# Tuning a nanobody against an Acetobacter OmpA-like domain

Target, from an Acetobacter OmpA-like domain-containing protein: MAFHFVPQSDQLSSGQEGELDKIVRKRPNGPLVIRGFGDAASLSAQDQSDAVRLGLLRAKRLASELSKRGVPAPTITVRSDAFGTGAKVIVP

Starting nanobody (VHH): QVQLQESGGGLVQAGGSLRLSCAASGRTFSLAAMGWFRQAPGKEREFVAAVKWEDGGTYYADSVKGRFTISRDNAKNTVFLQMNSLKPEDTAVYYCAGVAYSSGPDTVTPTIYWGKGTQVTVSS

The two are predicted to dock like this:
């Protein structure tokens, strides 16, 4: 399931609570994998480093939102990729 | 763990075209993206283009947009750079690059692999 963020930010765009609730209904106890994407524009070392950090922050934001809704934190695995936008929640 | 081999460099007239290839070997399943950098004499190496392996998304430096096209052949772990409308300013050694990511509990670290480079010379 894909999620959207404010550009270059780990702030979730509004109106996605229903998607979070759907995940919790289907997988209240995990396990889940969250891939965050960091808006990278290039393979340059600076862009890759900044973008993997943003991707990780986005994934952690979604993990926090799911934990607030009762998904156990230890059952959530976060990953980051520099290229791409937003984040995805994946059932392994 | 990943080896990259470029080919296709050479001499071309301004306005002409050239196609570069880069083949990856070794632990290629770990690559998340591949692309190209270039380095002109006396200048820092600069990004040219990249393709994301999973979905084929492409990324370009502003200086080459509309003139260069990156593409891939997943079956052969190969990327191509089609260079059209070449200018003398495009003269450089072109390096293939690939990136893999490793994750720790609170970190993600990119590892960039480099080819040996291929010379492109654009004459006026």
């Amino acid at each position: 399931m894909a999620f959207h963020f404010v550009p270059q930010s780990d702030q979730l765009s509004s109106g996605q609570e229903g998607e979070l609730d759907k995940i919790v209904r289907k997988r209240p106890n995990g396990p889940l994998v969250i891939r965050g994407f960091g808006d990278a524009a290039s393979l340059s070392a600076q862009d890759q480093s900044d973008a993997v950090r943003l991707g990780l922050l986005r994934a952690k934001r979604l993990a926090s939102e799911l934990s607030k809704r009762g998904v156990p934190a230890p059952t959530i695995t976060v990953r980051s990729d520099a290229f791409g936008t937003g984040a995805k929640v994946i059932v392994p | 763990q990943v080896q990259l081999q470029e080919s296709g460099g050479g001499l071309v007239q301004a306005g002409g075209s050239l196609r570069l290839s880069c083949a990856a070997s070794g632990r290629t399943f770990s690559l998340a993206a591949m692309g190209w950098f270039r380095q002109a004499p006396g200048k820092e190496r600069e990004f040219v283009a990249a393709v994301k392996w999973e979905d084929g998304g492409t990324y370009y430096a502003d200086s080459v947009k509309g003139r260069f096209t990156i593409s891939r052949d997943n079956a052969k772990n190969t990327v191509f750079l089609q260079m059209n409308s070449l200018k003398p300013e495009d003269t450089a050694v072109y390096y293939c690059a690939g990136v893999a990511y490793s994750s720790g509990p609170d970190t993600v670290t990119p590892t960039i692999y480099w080819g040996k480079g291929t010379q492109v010379t654009v004459s006026s």

The site combined a target loop carrying Leu43, a helical face running from Ala45 through Gln48 and Val52 to Leu56 and Lys60, and a strand leading from Arg79 toward Phe83. The nanobody surrounded Leu43 with framework and CDR residues, met Phe83 with CDR1 and CDR2, and laid CDR3 along the helix. Its residues are numbered sequentially, without an antibody numbering scheme.

All structures and effects on binding here were computed, not measured. Each mutant was built on and compared with the best design so far, called the template.

## The helical face and the Leu43 pocket

Binding with V108N was predicted to worsen sharply. In CDR3, Val108 had rested against the target's Val52, Leu56 and Ser80, whereas the mutant could not be placed reliably. A polar amide probably suited this largely hydrophobic patch poorly.

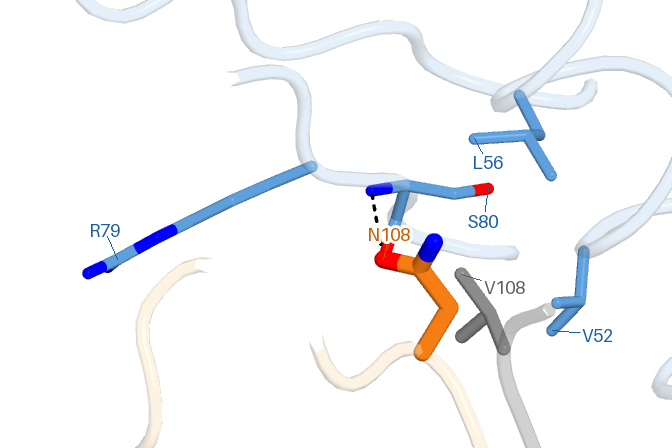
V108N beside the target's Val52, Leu56, Arg79 and Ser80, with the old side chain gray, the new one orange and target residues blue. Here and below, any dashes link polar atoms that lie close in one sampled model; the description keeps to bonds found in a majority of the models.

The computed effect of G35N+A50E+S103N was also strongly unfavorable, leaving no trustworthy complex. Gly35 in CDR1 had grazed the target's Leu43, Ala50 in CDR2 had packed against it, and Ser103 in CDR3 had brushed Arg79. Crowding a leucine with polar and charged groups could be costly, but no single change could be blamed.

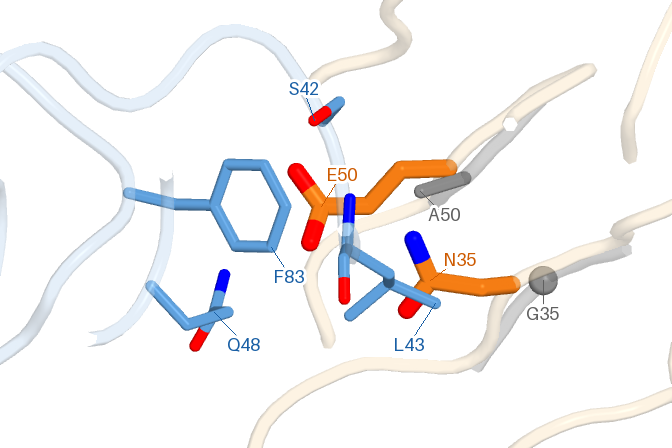
A50E and G35N, overlaid on the earlier design's pose, near the target's Ser42, Leu43, Gln48 and Phe83.

The P110H mutant was predicted to associate more readily and became the template. Histidine at this CDR3 position kept proline's contact with the target's Gln48 and traded Val52 for Ser49. Elsewhere, the binder's Tyr101 packed against Gln48 and Ser103 gained a hydrogen bond to the Ser80 backbone, so the benefit may have come from CDR3 settling differently.

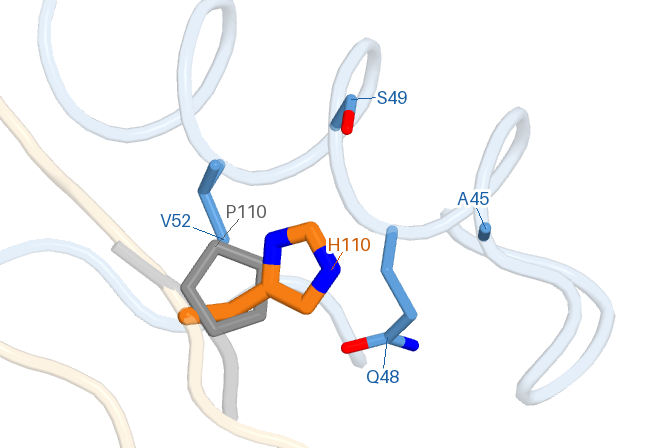
P110H beside the target's Ala45, Gln48, Ser49 and Val52.

Once V108L was in the sequence, expected affinity was far lower, and no dependable binding arrangement emerged. Leucine kept valine's hydrophobicity but added length. With asparagine also disfavored, the space by the target's Val52 and Leu56 seemed to require valine's compact shape.

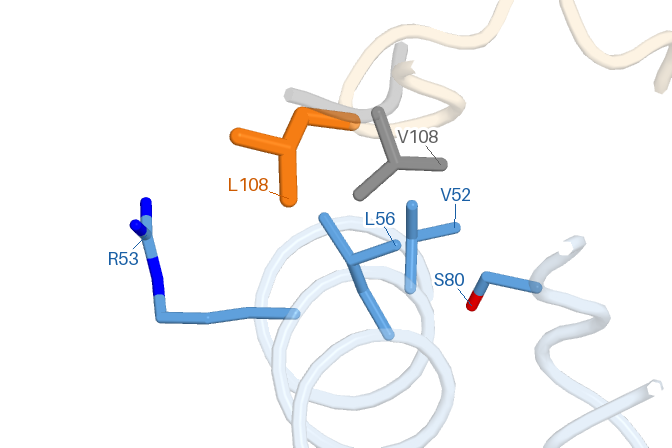
V108L beside the target's Val52, Arg53, Leu56 and Ser80.

Predicted binding with A97G fell steeply, again without a credible complex. Ala97, at the base of CDR3, had only skimmed the target's Leu43, too little contact to explain the loss. Glycine may have loosened the loop's footing.

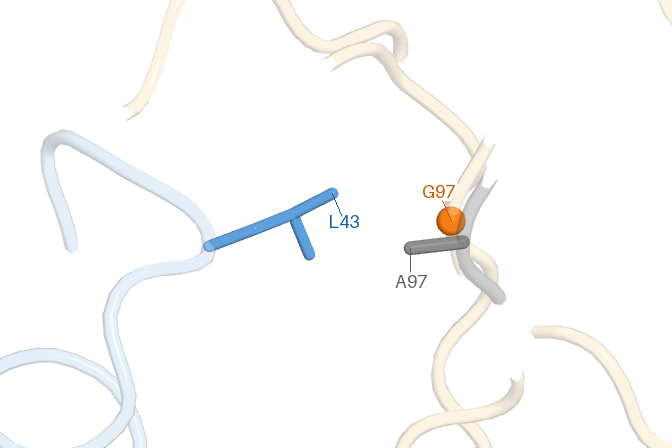
A97G near the target's Leu43.

## CDR3 between strand and helix

G104T was computed to be neutral and was not kept. Glycine had lain lightly against the target's Leu56 and Val78, and threonine brushed only Leu56. The binder's Asp106 lost its salt bridge to Lys60 while the Pro105 backbone gained a hydrogen bond to that lysine, possibly an even exchange.

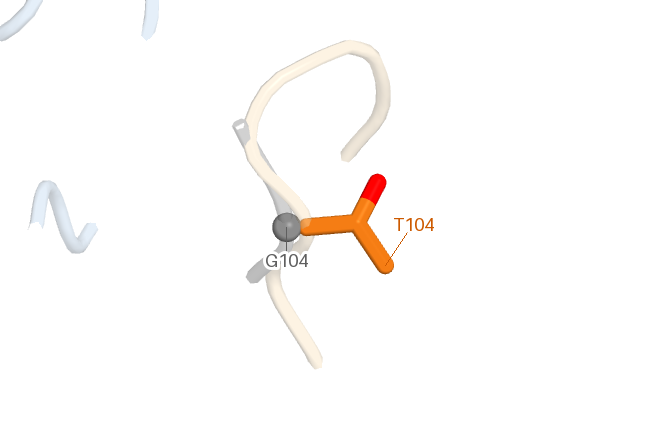
G104T, with no target residue close enough to draw.

The S103Y+P105A+H110P mutant bound more readily in the prediction, and all three changes were carried forward. Tyr103 kept serine's contact with the target's Arg79 and its hydrogen bond to the Ser80 backbone, and also reached Leu56. Ala105 only grazed Lys60, while the restored Pro110 regained Val52. In CDR2, Lys52 gained packing and Glu54 lost its salt bridge to the target's Arg35. Broader nonpolar coverage of the helix may have helped, though this mutant alone could not apportion credit.

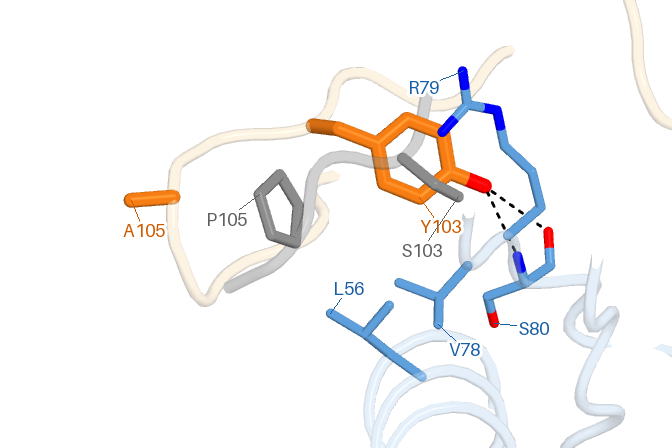
S103Y and P105A with the target's Leu56, Val78, Arg79 and Ser80.

With A100S in place, modelled affinity was essentially unchanged, and the template stood. Neither side chain at this CDR3 position made lasting contact with the target, so the added hydroxyl had little to gain or disturb.

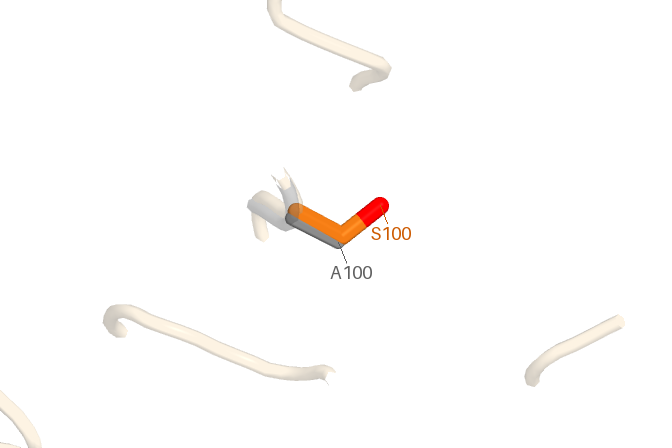
A100S, with no target residue within drawing range.

Binding with P110H, applied to this newer template, was predicted to worsen, so proline stayed. Histidine touched the target's Ala45, Gln48 and Ser49 but again gave up Val52. The same change had helped alongside Ser103 and Pro105. Perhaps its earlier value lay in bringing residue 103 onto the strand, which the tyrosine version already reached.

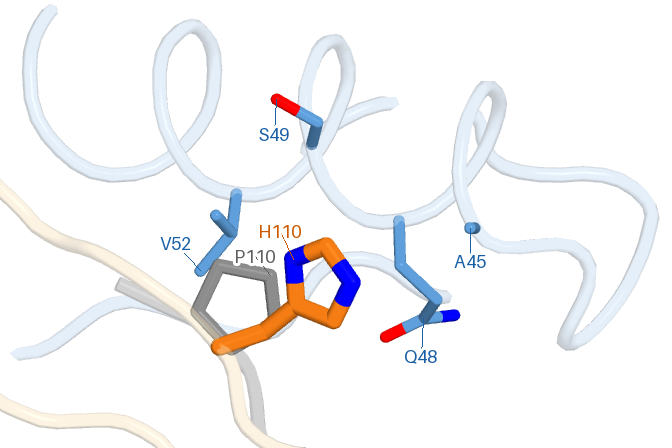
P110H in the Tyr103 background, beside the target's Ala45, Gln48, Ser49 and Val52.

A105E had a neutral predicted effect and was set aside. Although glutamate could in principle pair with the target's Lys60, it merely brushed that residue, as alanine had. Placing opposite charges near each other did not produce a salt bridge.

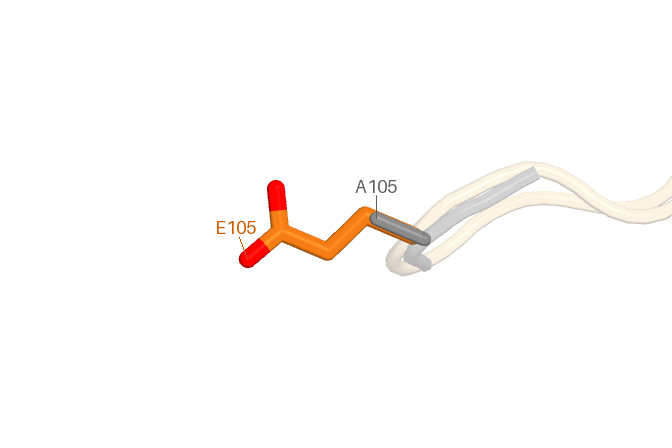
A105E, with no target residue near enough to show.

## The Leu43–Ala45 backbone and Phe83

The W53L+I112Y mutant was expected to associate more readily and became the template. Neither residue at CDR2 position 53 held steadily to the target. In CDR3, Ile112 had touched only the target's Ala45, whereas tyrosine also packed against Gln48 and hydrogen-bonded to the backbone of Leu43, Ser44 and Ala45. The binder's Glu54 also recovered its salt bridge to Arg35. Tyrosine's ring and hydroxyl offered the more visible explanation, but neither change was tested alone.

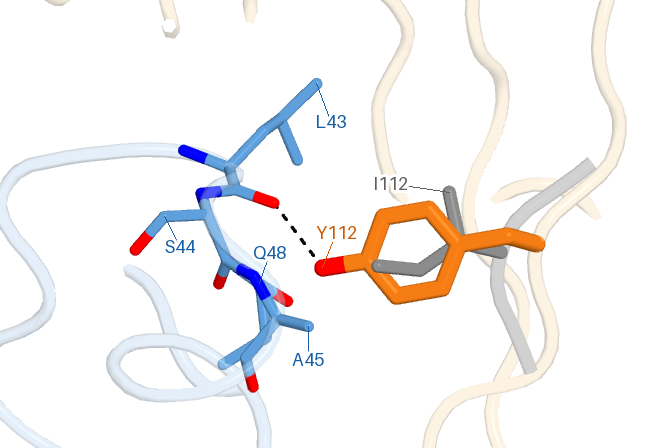
I112Y beside the target's Leu43, Ser44, Ala45 and Gln48.

Once K52L was introduced, computed affinity dropped far below the template's. Leucine still packed against the target's Phe83 but could not make lysine's hydrogen bond to its backbone, and the binder's Ala33 lost contact with Phe83 too. That bond apparently outweighed any relief from removing a positive charge near the target's Arg35.

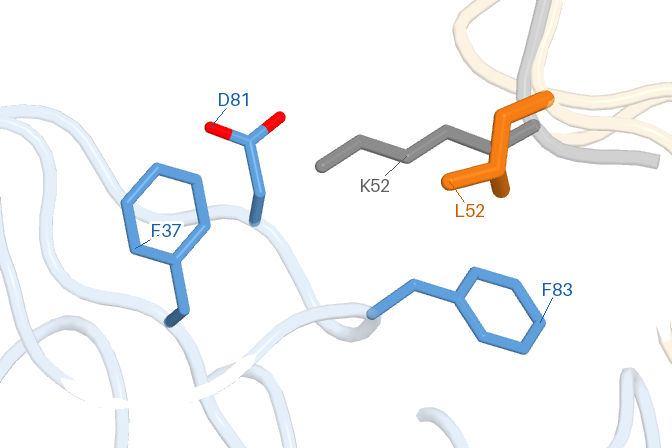
K52L beside the target's Phe37, Asp81 and Phe83.

## The strand and its surroundings

Binding with A32E+G35S+V108T was predicted to deteriorate badly, with no reliable placement. Glu32 put an acid in CDR1 near the target's Asp81, Ser35 added bulk beside Leu43, and Thr108 replaced a methyl with a hydroxyl against Val52 and Leu56. Any of these could have contributed.

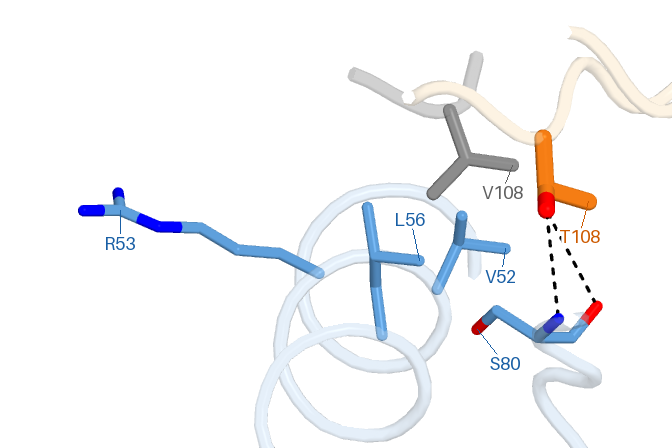
V108T beside the target's Val52, Arg53, Leu56 and Ser80.

The modelled effect of Y103Q was favorable, and it joined the template. Glutamine retained the contact with the target's Arg79 and the hydrogen bond to the Ser80 backbone, and added packing against Ser80. The binder's Val108 also reached Ser80, while Tyr101 swapped a hydrogen bond to Ala82 for packing. A slimmer, flexible side chain may have let CDR3 fit the strand more closely.

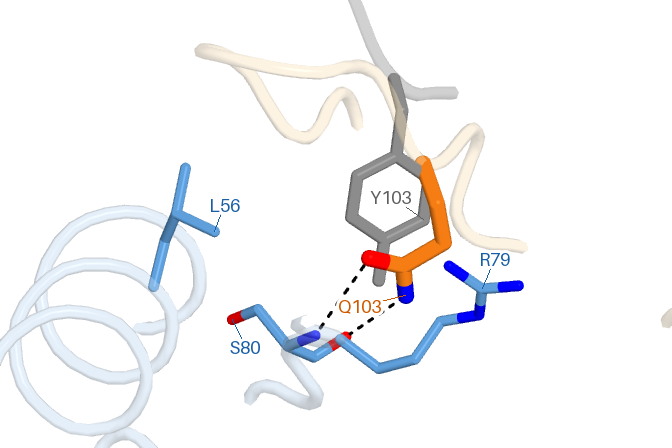
Y103Q beside the target's Leu56, Arg79 and Ser80.

The Q103S+Y112I mutant, which restored two starting residues, was predicted to associate far less readily. Ser103 only grazed the target's Arg79 and made no hydrogen bond to Ser80, while Ile112 kept only Ala45 and lost the backbone bonds. The result supported Gln103 and Tyr112 as a pair without separating their contributions.

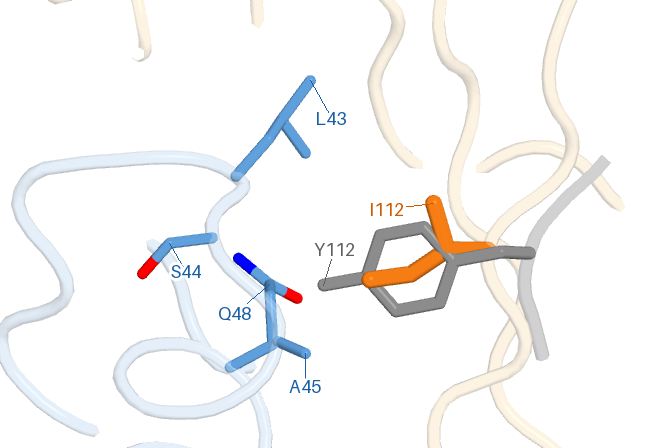
Y112I beside the target's Leu43, Ser44, Ala45 and Gln48.

## The binder's interface tyrosines

With Y59R+Y101W+Y112R in the sequence, expected affinity was much lower, and no convincing complex formed. Tyr59 in CDR2 had covered the target's Ala41 and Phe83. Tyr101 had hydrogen-bonded to Gln48 while touching Val52, Asp81 and Ala82, and Tyr112 had held the Leu43–Ala45 backbone. Two new charges and a larger ring probably disrupted these fits, though their individual costs remained unknown.

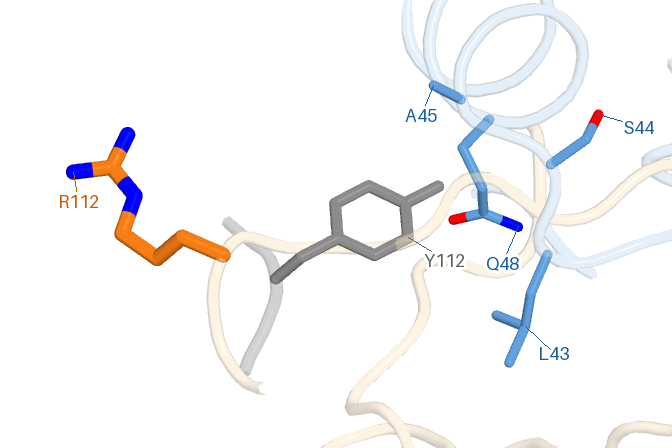
Y112R, overlaid on the earlier design's pose, near the target's Leu43, Ser44, Ala45 and Gln48.

Predicted binding with Y59M worsened greatly. Methionine still touched the target's Ala41 and Phe83, but the binder's Lys52 lost its hydrogen bond to the Phe83 backbone, the bond also missing in K52L. The rigid tyrosine ring may have held this corner in register.

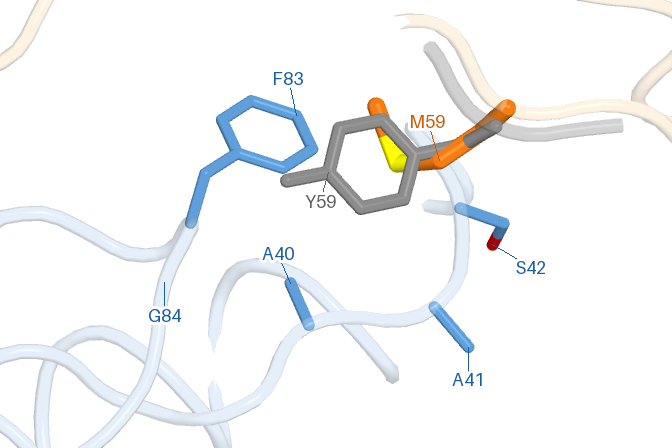
Y59M beside the target's Ala40, Ala41, Ser42, Phe83 and Gly84.

## What this target wants

The best design carried W53L+S103Q+P105A+I112Y relative to the start, with a confidently modelled interface and far better predicted binding.

Its sequence: QVQLQESGGGLVQAGGSLRLSCAASGRTFSLAAMGWFRQAPGKEREFVAAVKLEDGGTYYADSVKGRFTISRDNAKNTVFLQMNSLKPEDTAVYYCAGVAYSQGADTVTPTYYWGKGTQVTVSS

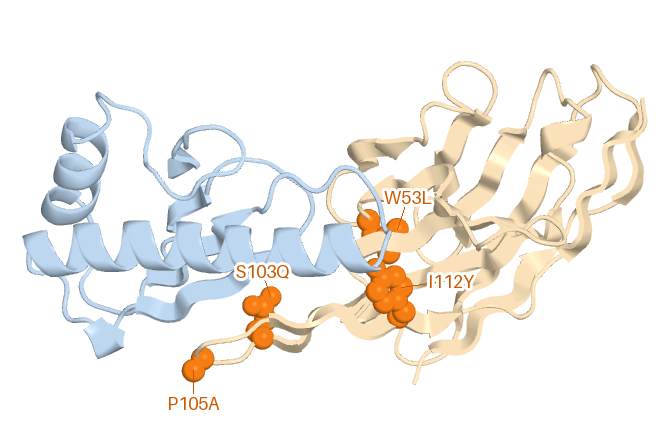
The final complex, with the target pale blue, the binder pale orange and side chains that differ from the start as orange spheres.

The predictions favored a nonpolar pocket for the target's Leu43, lined by the binder's Phe37, Phe47, Ala50 and Val99, with Gly35 and Ala97 left intact. Along the helix, they favored compact Val108, Tyr101 bonded to Gln48 and, in the later background, Pro110 against Val52. At the target's Phe83, they preferred aromatic Tyr59 and the hydrogen-bond donor Lys52.

Side chains able to reach the target's backbone stood out: Lys52 at Phe83, Gln103 at Ser80 and Tyr112 at Leu43–Ala45. Salt bridges from the binder's Glu54 to Arg35 and Asp106 to Lys60 were present, but each could be lost without a net predicted penalty. Binder positions 100, 104 and 105 tolerated the changes tried.

The predictions argued against a longer or polar residue at 108, glycine at 97, and purely hydrophobic replacements for Lys52 or Tyr59. They also suggested caution with bulky or charged groups around the target's Leu43, although those were tried only in combination.